# Recognizing a mixed polar and nonpolar surface on YhfK

The site on the putative sugar epimerase YhfK, from Streptomycetaceae, posed a problem of mixed chemistry: methionines and aromatic rings lay beside positive charges and exposed backbone. A 94-residue minibinder had to meet them all with one small fold.

Target sequence: MYITVLGATGRTGRIVVERLLAQGHSVRAAVRKSKNAAGLNADLVTFDLTSSDPDRFAAVFAGTDAVINAAATSSMMKKQADLVDRAGVIAAIDAAAALGVKRWIQVSMMGSGESGRVPVYLRAIGQAKHAADTHLAASGMAWTVVRPPWLTDGPAAGLVTVGERVPEGSLTRADLAAVAVECLDATTTHDRMLEVTSGDLPIREALRSLI

Starting binder: MSEEELLKLLKEIVESLKKEAKKYSPKVRKELLKALEELEKAAKEGAYSPKIDDGGRLNLSRGKPEDDYDDDPPPKPKKDTIGTFDLDKPKKKK

In silico complex, binder last:
């Protein structure tokens, strides 16, 4: 498949790109600054979710079979979260659907849409992600929303718990990337909002046993 | 959340970290007090950039907020940095 990865130079996004290439996919890495793409053996496209250029999506999604969005702002400012995680992602979803993209996998966050579960200091980011997740669900693409807890670095354990609602905990960025990539071939994950945390089931088994 | 509410929240987070650090090192406490002073100064100038990453690391810096959706390398300490703090990790429910 030909996969476009948004947020490809981020800590999770780099691992997503590496896993896709290792599985024999062709990858287009969307990057804001090509200098930050050192070590990525993917096709590069310069892209900024916050750009007002209406034509910014054509090169990003041309010939793309699926999108994995690992982009996320770290800004606590509402204006910045709305520019990136809400408006930018919504525009990208609309453009991908219009350009014939069939599959979208979204890295979101646990507790988005449930204000009592999101710490106040994540409220702006959580609200932006929830709006984009809701828009994705109405896009007509085969979509999956993956909602991790706090992320850590470290090697993939390959063991998770997945469901509509799971206990909070932690997840390595390597395991999050593995889950996102496995969703490409797991039809059980289509049209689902899934919480994912470290657990006891192999990733493939956890995803294929949904329903 | 207004910018005033956000600034109050940031001060409370740094104060909480200061209280936890009081048992470890006078140097760390002095650095946290300095960060509070720098945060108030930057906020009066309308020029601060509060960020929290997906692992719970709080970064306070001067200047206009920049979009950092994991495209850039992790920030290094710079003269624009007010402070960098690890927030408490999620805890299991009792």
């Amino acid at each position: 498949m030909y996969i476009t990865v948004l947020g490809a130079t981020g800590r999770t996004g780099r691992i997503v790109v590496e896993r896709l290439l290792a599985q024999g996919h062709s990858v287009r890495a969307a990057v804001r600054k090509s200098k930050n793409a050192a070590g990525l053996n993917a096709d590069l496209v310069t892209f900024d979710l916050t750009s007002s250029d209406p034509d910014r999506f054509a090169a990003v999604f041309a010939g793309t079979d699926a999108v994995i969005n690992a982009a996320a702002t770290s800004s606590m400012m509402k204006k910045q979260a709305d520019l990136v995680d809400r408006a930018g992602v919504i525009a990208a979803i609309d453009a991908a659907a219009a350009l014939g993209v069939k599959r979208w996998i979204q890295v979101s966050m646990m507790g988005s849409g449930e204000s009592g579960r999101v710490p106040v200091y994540l409220r702006a980011i959580g609200q932006a992600k929830h709006a984009a997740d809701t828009h994705l669900a109405a896009s007509g693409m085969a979509w999956t929303v993956v909602r991790p807890p706090w992320l850590t670095d470290g090697p993939a354990a390959g063991l998770v718990t997945v469901g509509e609602r799971v206990p909070e905990g932690s997840l390595t960025r390597a395991d999050l990337a593995a889950v996102a990539v496995e969703c490409l071939d797991a039809t059980t994950t289509h049209d689902r909002m899934l919480e994912v945390t470290s657990g006891d089931l192999p990733i493939r088994e956890a995803l294929r046993s949904l329903i | 959340m207004s910018e005033e509410e956000l600034l109050k929240l940031l001060k409370e987070i740094v104060e909480s970290l200061k209280k936890e650090a009081k048992k470890y090192s006078p140097k760390v406490r002095k650095e946290l007090l300095k960060a509070l002073e720098e945060l108030e100064k930057a906020a009066k100038e309308g020029a601060y950039s509060p960020k929290i990453d997906d692992g719970g690391r709080l970064n306070l810096s001067r200047g206009k907020p920049e979009d950092d959706y994991d495209d850039d390398p992790p920030p290094k300490p710079k003269k624009d940095t007010i402070g960098t703090f690890d927030l408490d990790k999620p805890k299991k429910k009792k």

Every structure and binding outcome here came from computation, not experiment. Each trial modified the running best. Edited positions belong to the binder, and the residues they touch to the target.

## The strand, its adjoining loop and the first helix

Trial 1 changed lysine 51 to arginine and aspartate 54 to serine. Lys51 had rested on Ser74, while Asp54 had formed salt bridges with Arg11 and Arg173 and a backbone hydrogen bond with Leu151. Incorporating the pair was predicted to reduce affinity sharply. No reliable pose emerged, so contacts could not explain the loss.

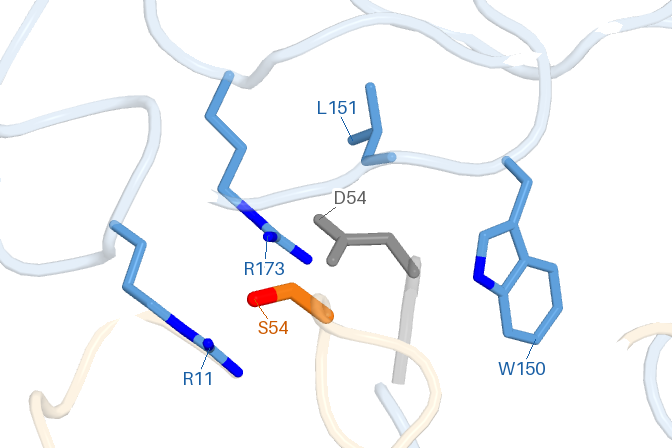
Aspartate 54 to serine near target Arg11, Leu151 and Arg173, with the old side chain gray, the new one orange and target residues blue. These views use one predicted model apiece and draw its polar contacts as dashes; the text counts only contacts that most of the models share.

Trial 2 changed leucine 9 to glutamate, aspartate 54 to serine and proline 75 to phenylalanine. Leu9 had touched Val120 and Tyr121, Asp54 had held its arginines, and Pro75 had no steady partner. The variant's modelled grip tightened greatly, and it became the running best. Glu9 lay against Met77 and bonded to the Lys78 backbone, Ser54 hydrogen-bonded to Leu151 and Arg173, and Phe75 remained free. Binder Glu12 gained a salt bridge with target Arg123, and binder Ile13 met target Met76 and Tyr121, suggesting a better-seated helix.

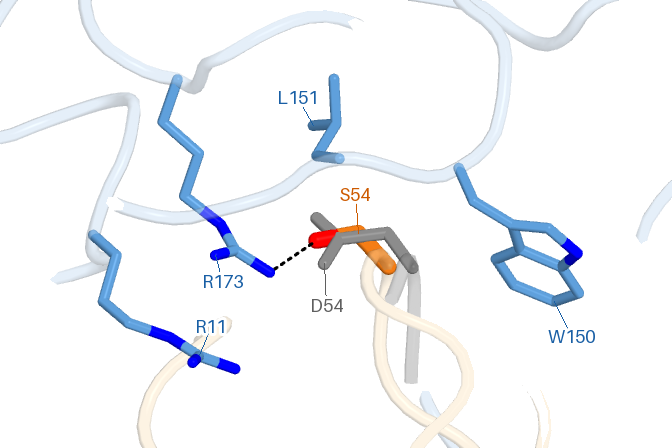
Aspartate 54 to serine beside target Arg11, Trp150, Leu151 and Arg173.

Trial 3 changed leucine 6 to glutamate and aspartate 88 to asparagine. Leu6 had grazed Met77, and Asp88 had leaned on Trp150. The binder was now expected to bind more readily, and both edits were carried forward. Glu6 brushed Met77 and Lys79, Asn88 stayed on Trp150, and binder Leu17 reached target Met76. An acid near a lysine may have helped, but neither edit was tested alone.

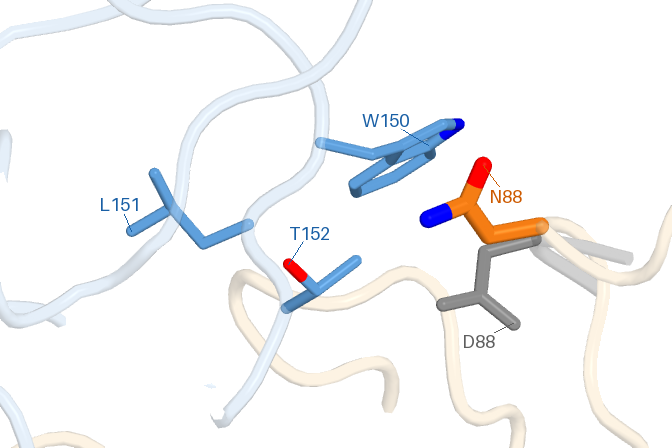
Aspartate 88 to asparagine beside target Trp150, Leu151 and Thr152.

Trial 4 changed glutamate 20 to valine, glycine 56 to leucine and proline 73 to aspartate. Glu20 had packed against Tyr121, while Gly56 and Pro73 had skimmed Trp150 and Arg11, respectively. For this combination, computed binding was far lower. The pose changed, leaving Val20 barely on Tyr121, Leu56 barely on Met76 and Asp73 without a steady partner. Bulk in place of glycine may have disturbed the binder's second strand.

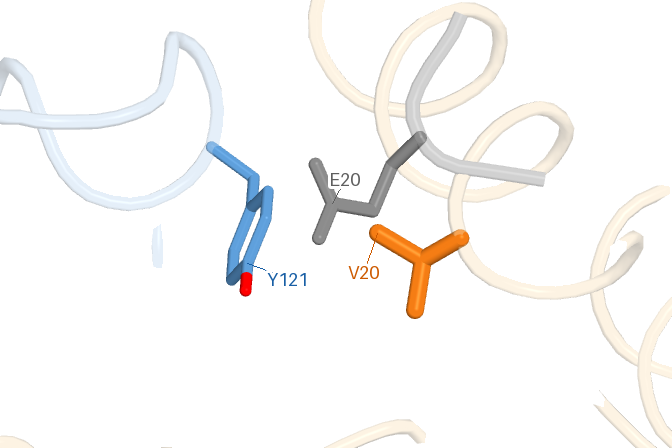
Glutamate 20 to valine beside target Tyr121.

## The acidic loop and the strands

Trial 5 changed aspartate 67 to glutamate and tyrosine 69 to phenylalanine. The Asp67 backbone had bonded to Gln80; Tyr69 had nestled among Arg32, Leu49, Thr50 and Val84, bonding to the Leu49 backbone. The edits were predicted to leave affinity about the same and were not kept. Glu67 touched Gln80 and bonded through its backbone to Arg32. Phe69 lost the Leu49 bond but kept its neighbors and gained a backbone bond with Ala72, so the hydroxyl appeared dispensable.

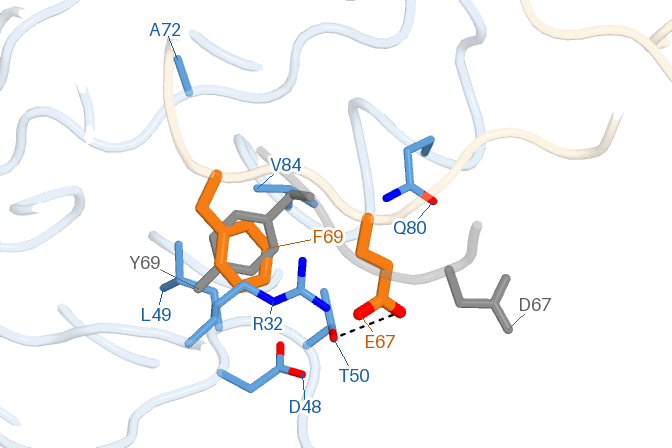
Tyrosine 69 to phenylalanine and aspartate 67 to glutamate near target Arg32, Leu49 and Gln80, with the old binder laid onto the new pose.

Trial 6 changed isoleucine 52 to histidine and asparagine 88 to threonine. Ile52 had sat among Met76, Tyr121, Leu122 and Trp150, and Asn88 against Trp150. The predicted grip loosened. Thr88 retained its partner, whereas His52 kept a backbone bond with Ser74 but lost both aromatic neighbors. A polar ring probably suited this greasy cluster less well than a branched hydrocarbon.

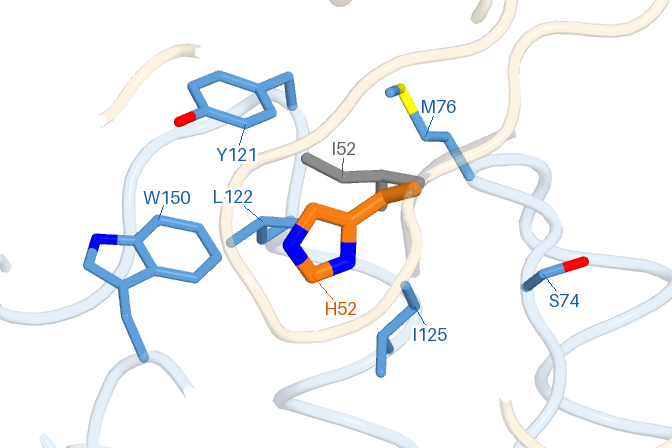
Isoleucine 52 to histidine among target Met76, Tyr121, Leu122 and Trp150.

Trial 7 changed glycine 56 to isoleucine and aspartate 67 to leucine, replacing residues that had grazed Trp150 and bonded to Gln80, respectively. The binder was expected to bind far less readily. Ile56 pressed on Trp150 and Leu151, and Leu67 on Gln80 and Leu83, but backbone-mediated bonds from binder Ser54 to target Leu151 and binder Asp72 to target Arg11 disappeared. Crowding at position 56 was again plausible, although the lost acid could also have mattered.

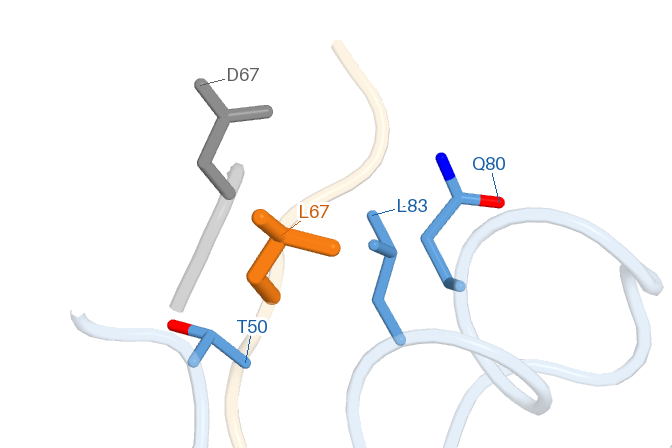
Aspartate 67 to leucine near target Thr50, Gln80 and Leu83.

## Around the target's aromatic rings and methionines

Trial 8 changed serine 54 to aspartate and asparagine 88 to histidine. Ser54 had bonded to Leu151 and Arg173, and Asn88 had touched Trp150. For this pair, computed binding was steady, and the running best stood. Asp54 kept the backbone bond and formed a salt bridge with Arg173, while His88 stayed on Trp150. Either small polar residue seemed adequate at position 54.

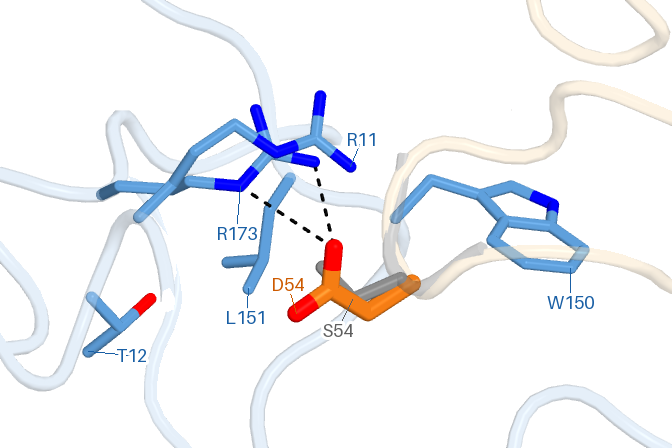
Serine 54 to aspartate near target Arg11, Leu151 and Arg173.

Trial 9 changed glutamate 12 to tryptophan and glutamate 20 to isoleucine. Glu12 had paired with Arg123, and Glu20 had lain on Tyr121. Incorporating both barely altered predicted affinity, and neither was retained. Trp12 only brushed Val120, while Ile20 maintained the Tyr121 contact. The salt bridge was apparently not essential.

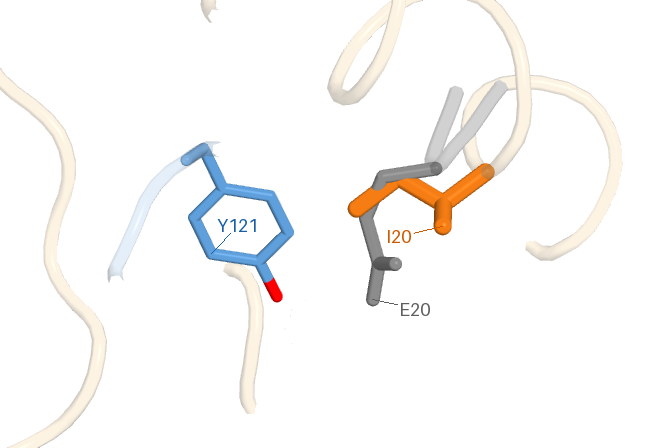
Glutamate 20 to isoleucine beside target Tyr121.

Trial 10 changed leucine 17 to tyrosine, proline 50 to leucine and serine 54 to tyrosine. Leu17 had touched Met76 and Tyr121, Pro50 had covered Met76 and Met77, and Ser54 had bonded to Leu151 and Arg173. The modelled grip loosened. Tyr17 kept both partners, Leu50 lost Met77, and Tyr54 traded the Arg173 bond for packing against Ala72 and Leu151. Binder Ser16 also lost its bonds to the target backbone, so the larger residues may have unsettled the fit.

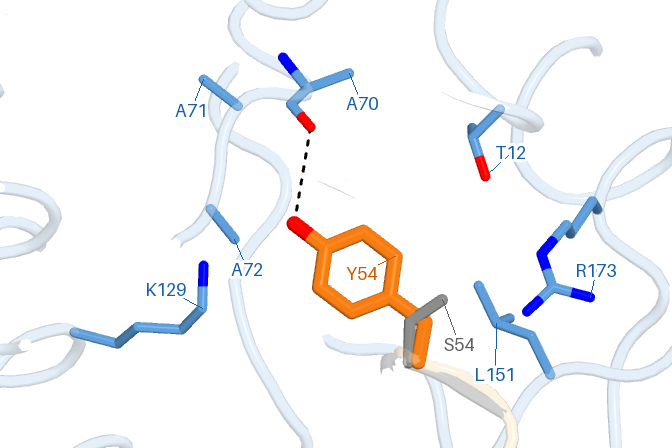
Serine 54 to tyrosine near target Ala72, Leu151 and Arg173.

Trial 11 changed tyrosine 48 to phenylalanine and leucine 58 to valine, at positions touching Met77 and Met76, respectively. The binder was expected to bind much as before, and the edits were set aside. Both contacts survived, suggesting that these flexible methionines accepted slightly smaller nonpolar partners.

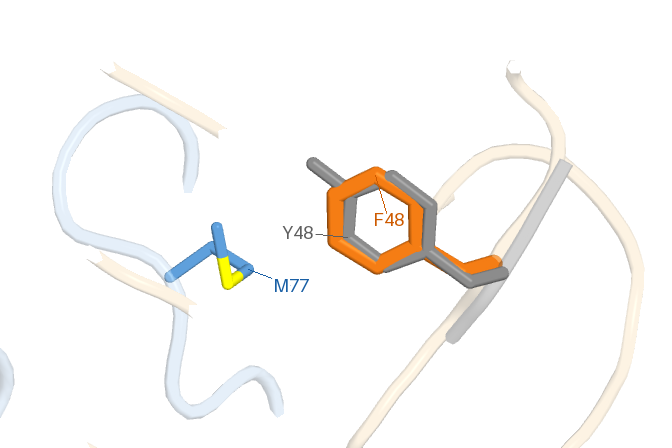
Tyrosine 48 to phenylalanine beside target Met77.

Trial 12 changed lysine 51 to arginine and asparagine 88 to arginine. Lys51 had rested on Ser74, and Asn88 on Trp150. Computed binding held steady, leaving the running best in place. Each arginine inherited the old contact, and binder Glu66 gained a salt bridge with target Lys33. Trp150 seemed to tolerate varied polar neighbors.

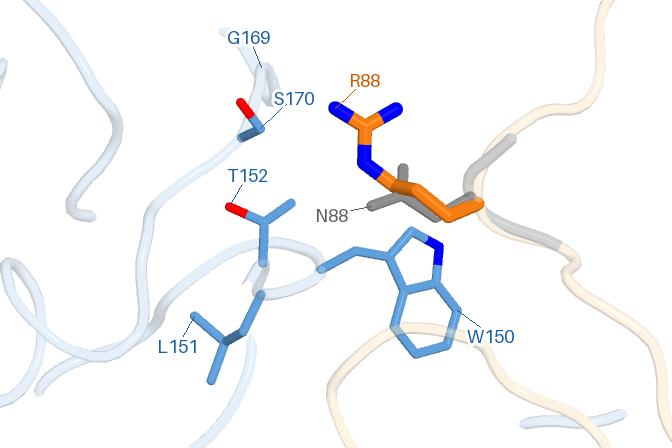
Asparagine 88 to arginine near target Trp150, Leu151 and Thr152.

Trial 13 changed serine 16 to phenylalanine and lysine 51 to arginine. Ser16 had bonded to the backbone of Val120 and Tyr121, and Lys51 had touched Ser74. These edits were not predicted to shift affinity appreciably and were dropped. Arg51 stayed on Ser74, while Phe16 spread over Pro119, Val120 and Tyr121. Its packing perhaps offset the lost hydrogen bonds and the loss of nearby contacts.

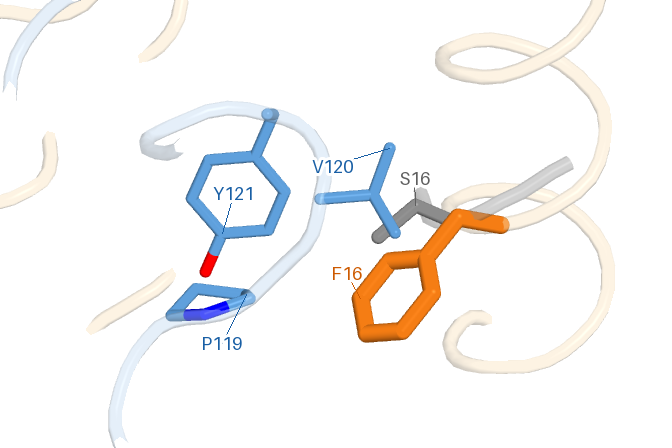
Serine 16 to phenylalanine beside target Pro119, Val120 and Tyr121.

## The polar face of the strand and the long loop

Trial 14 changed aspartate 53 to tyrosine and tyrosine 69 to phenylalanine. Asp53 had paired with Arg11, and Tyr69 had touched Arg32, Leu49, Thr50 and Val84. The predicted grip neither tightened nor loosened, and the variant was not adopted. Tyr53 lay on Ser74, and Phe69 kept Arg32 and Val84. New bonds from binder Asp67 to target Thr73 and Ser74 may have compensated for the missing salt bridge.

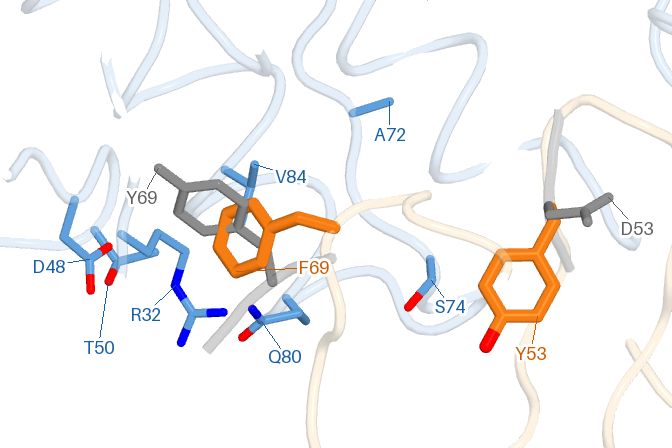
Tyrosine 69 to phenylalanine and aspartate 53 to tyrosine near target Arg32, Ser74 and Val84.

Trial 15 changed serine 54 to aspartate and phenylalanine 75 to proline. Ser54 had bonded to Leu151 and Arg173, and Phe75 had by then settled on Ser74. The binder was expected to bind as before, so the running best remained. Asp54 paired with Arg173, and Pro75 made no lasting contact. Since undoing these two edits from trial 2 cost little, Glu9 was the likeliest source of that earlier gain.

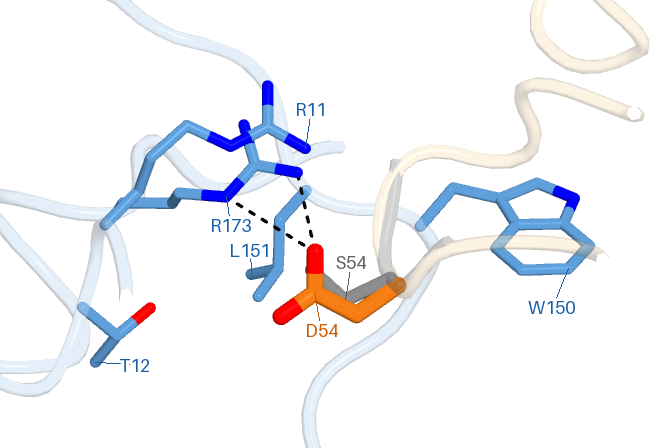
Serine 54 to aspartate beside target Arg11, Trp150, Leu151 and Arg173.

Trial 16 changed lysine 51 to arginine and proline 65 to glutamate. Lys51 had touched Ser74, while Pro65 had no steady partner. For this pair, computed binding was higher, and both edits were kept. Arg51 remained on Ser74 and Glu65 stayed unengaged, but binder Glu66 formed salt bridges with target Arg32 and Lys33, and binder Asp67 bonded to target Thr73. Arg51 had accompanied no earlier gain, so replacing proline may have let the loop settle against these basic residues, though that edit was never isolated.

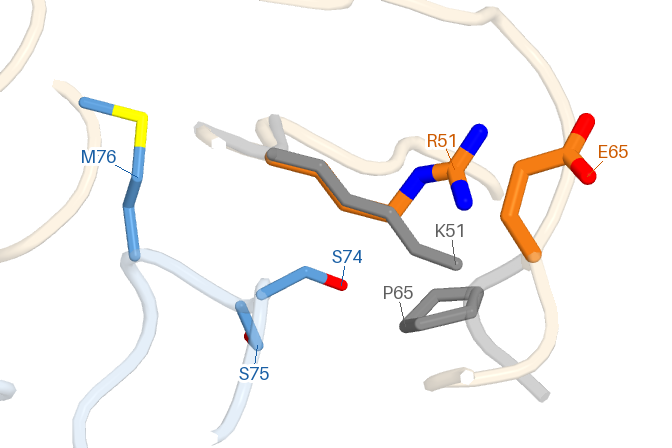
Lysine 51 to arginine and proline 65 to glutamate, with target Ser74, Ser75 and Met76.

## The whole interface

The overall best came from trial 16 and was predicted to bind far better than the start, with a confidently modelled interface. Its new residues were Glu6, Glu9, Arg51, Ser54, Glu65, Phe75 and Asn88.

Final binder: MSEEEELKELKEIVESLKKEAKKYSPKVRKELLKALEELEKAAKEGAYSPRIDSGGRLNLSRGKEEDDYDDDPPFKPKKDTIGTFDLNKPKKKK

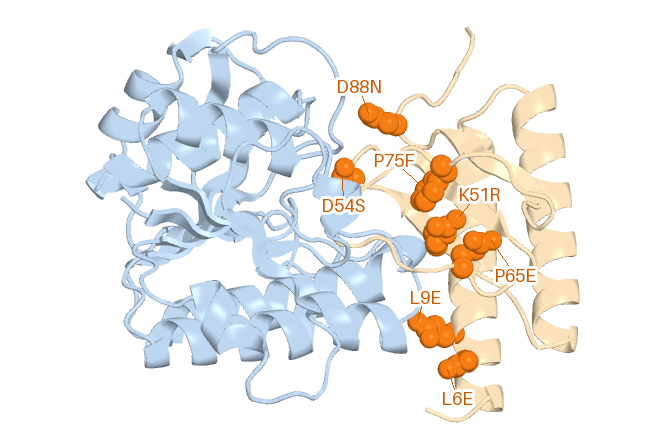
The final complex, with the target pale blue, the binder pale orange and side chains that differ from the start as orange spheres.

The predictions favored nonpolar binder residues, notably Ile13, Leu17 and Ile52, against target Met76 and Tyr121, with binder Glu9 beside target Met77 and Lys78. Backbone bonds from binder positions 50, 52 and 54 anchored the strand region to target Met76, Ser74 and Leu151, with serine or aspartate at 54 reaching target Arg173. They also favored an acidic binder loop facing target Arg11, Arg32 and Lys33, and accepted either tyrosine or phenylalanine at binder position 69.

Binder positions 12, 16, 48, 53, 58 and 88 tolerated substitution. The changes to avoid, each inferred from combined edits, were bulk at binder Gly56, a polar ring at 52, and larger residues at 17, 50 and 54 together.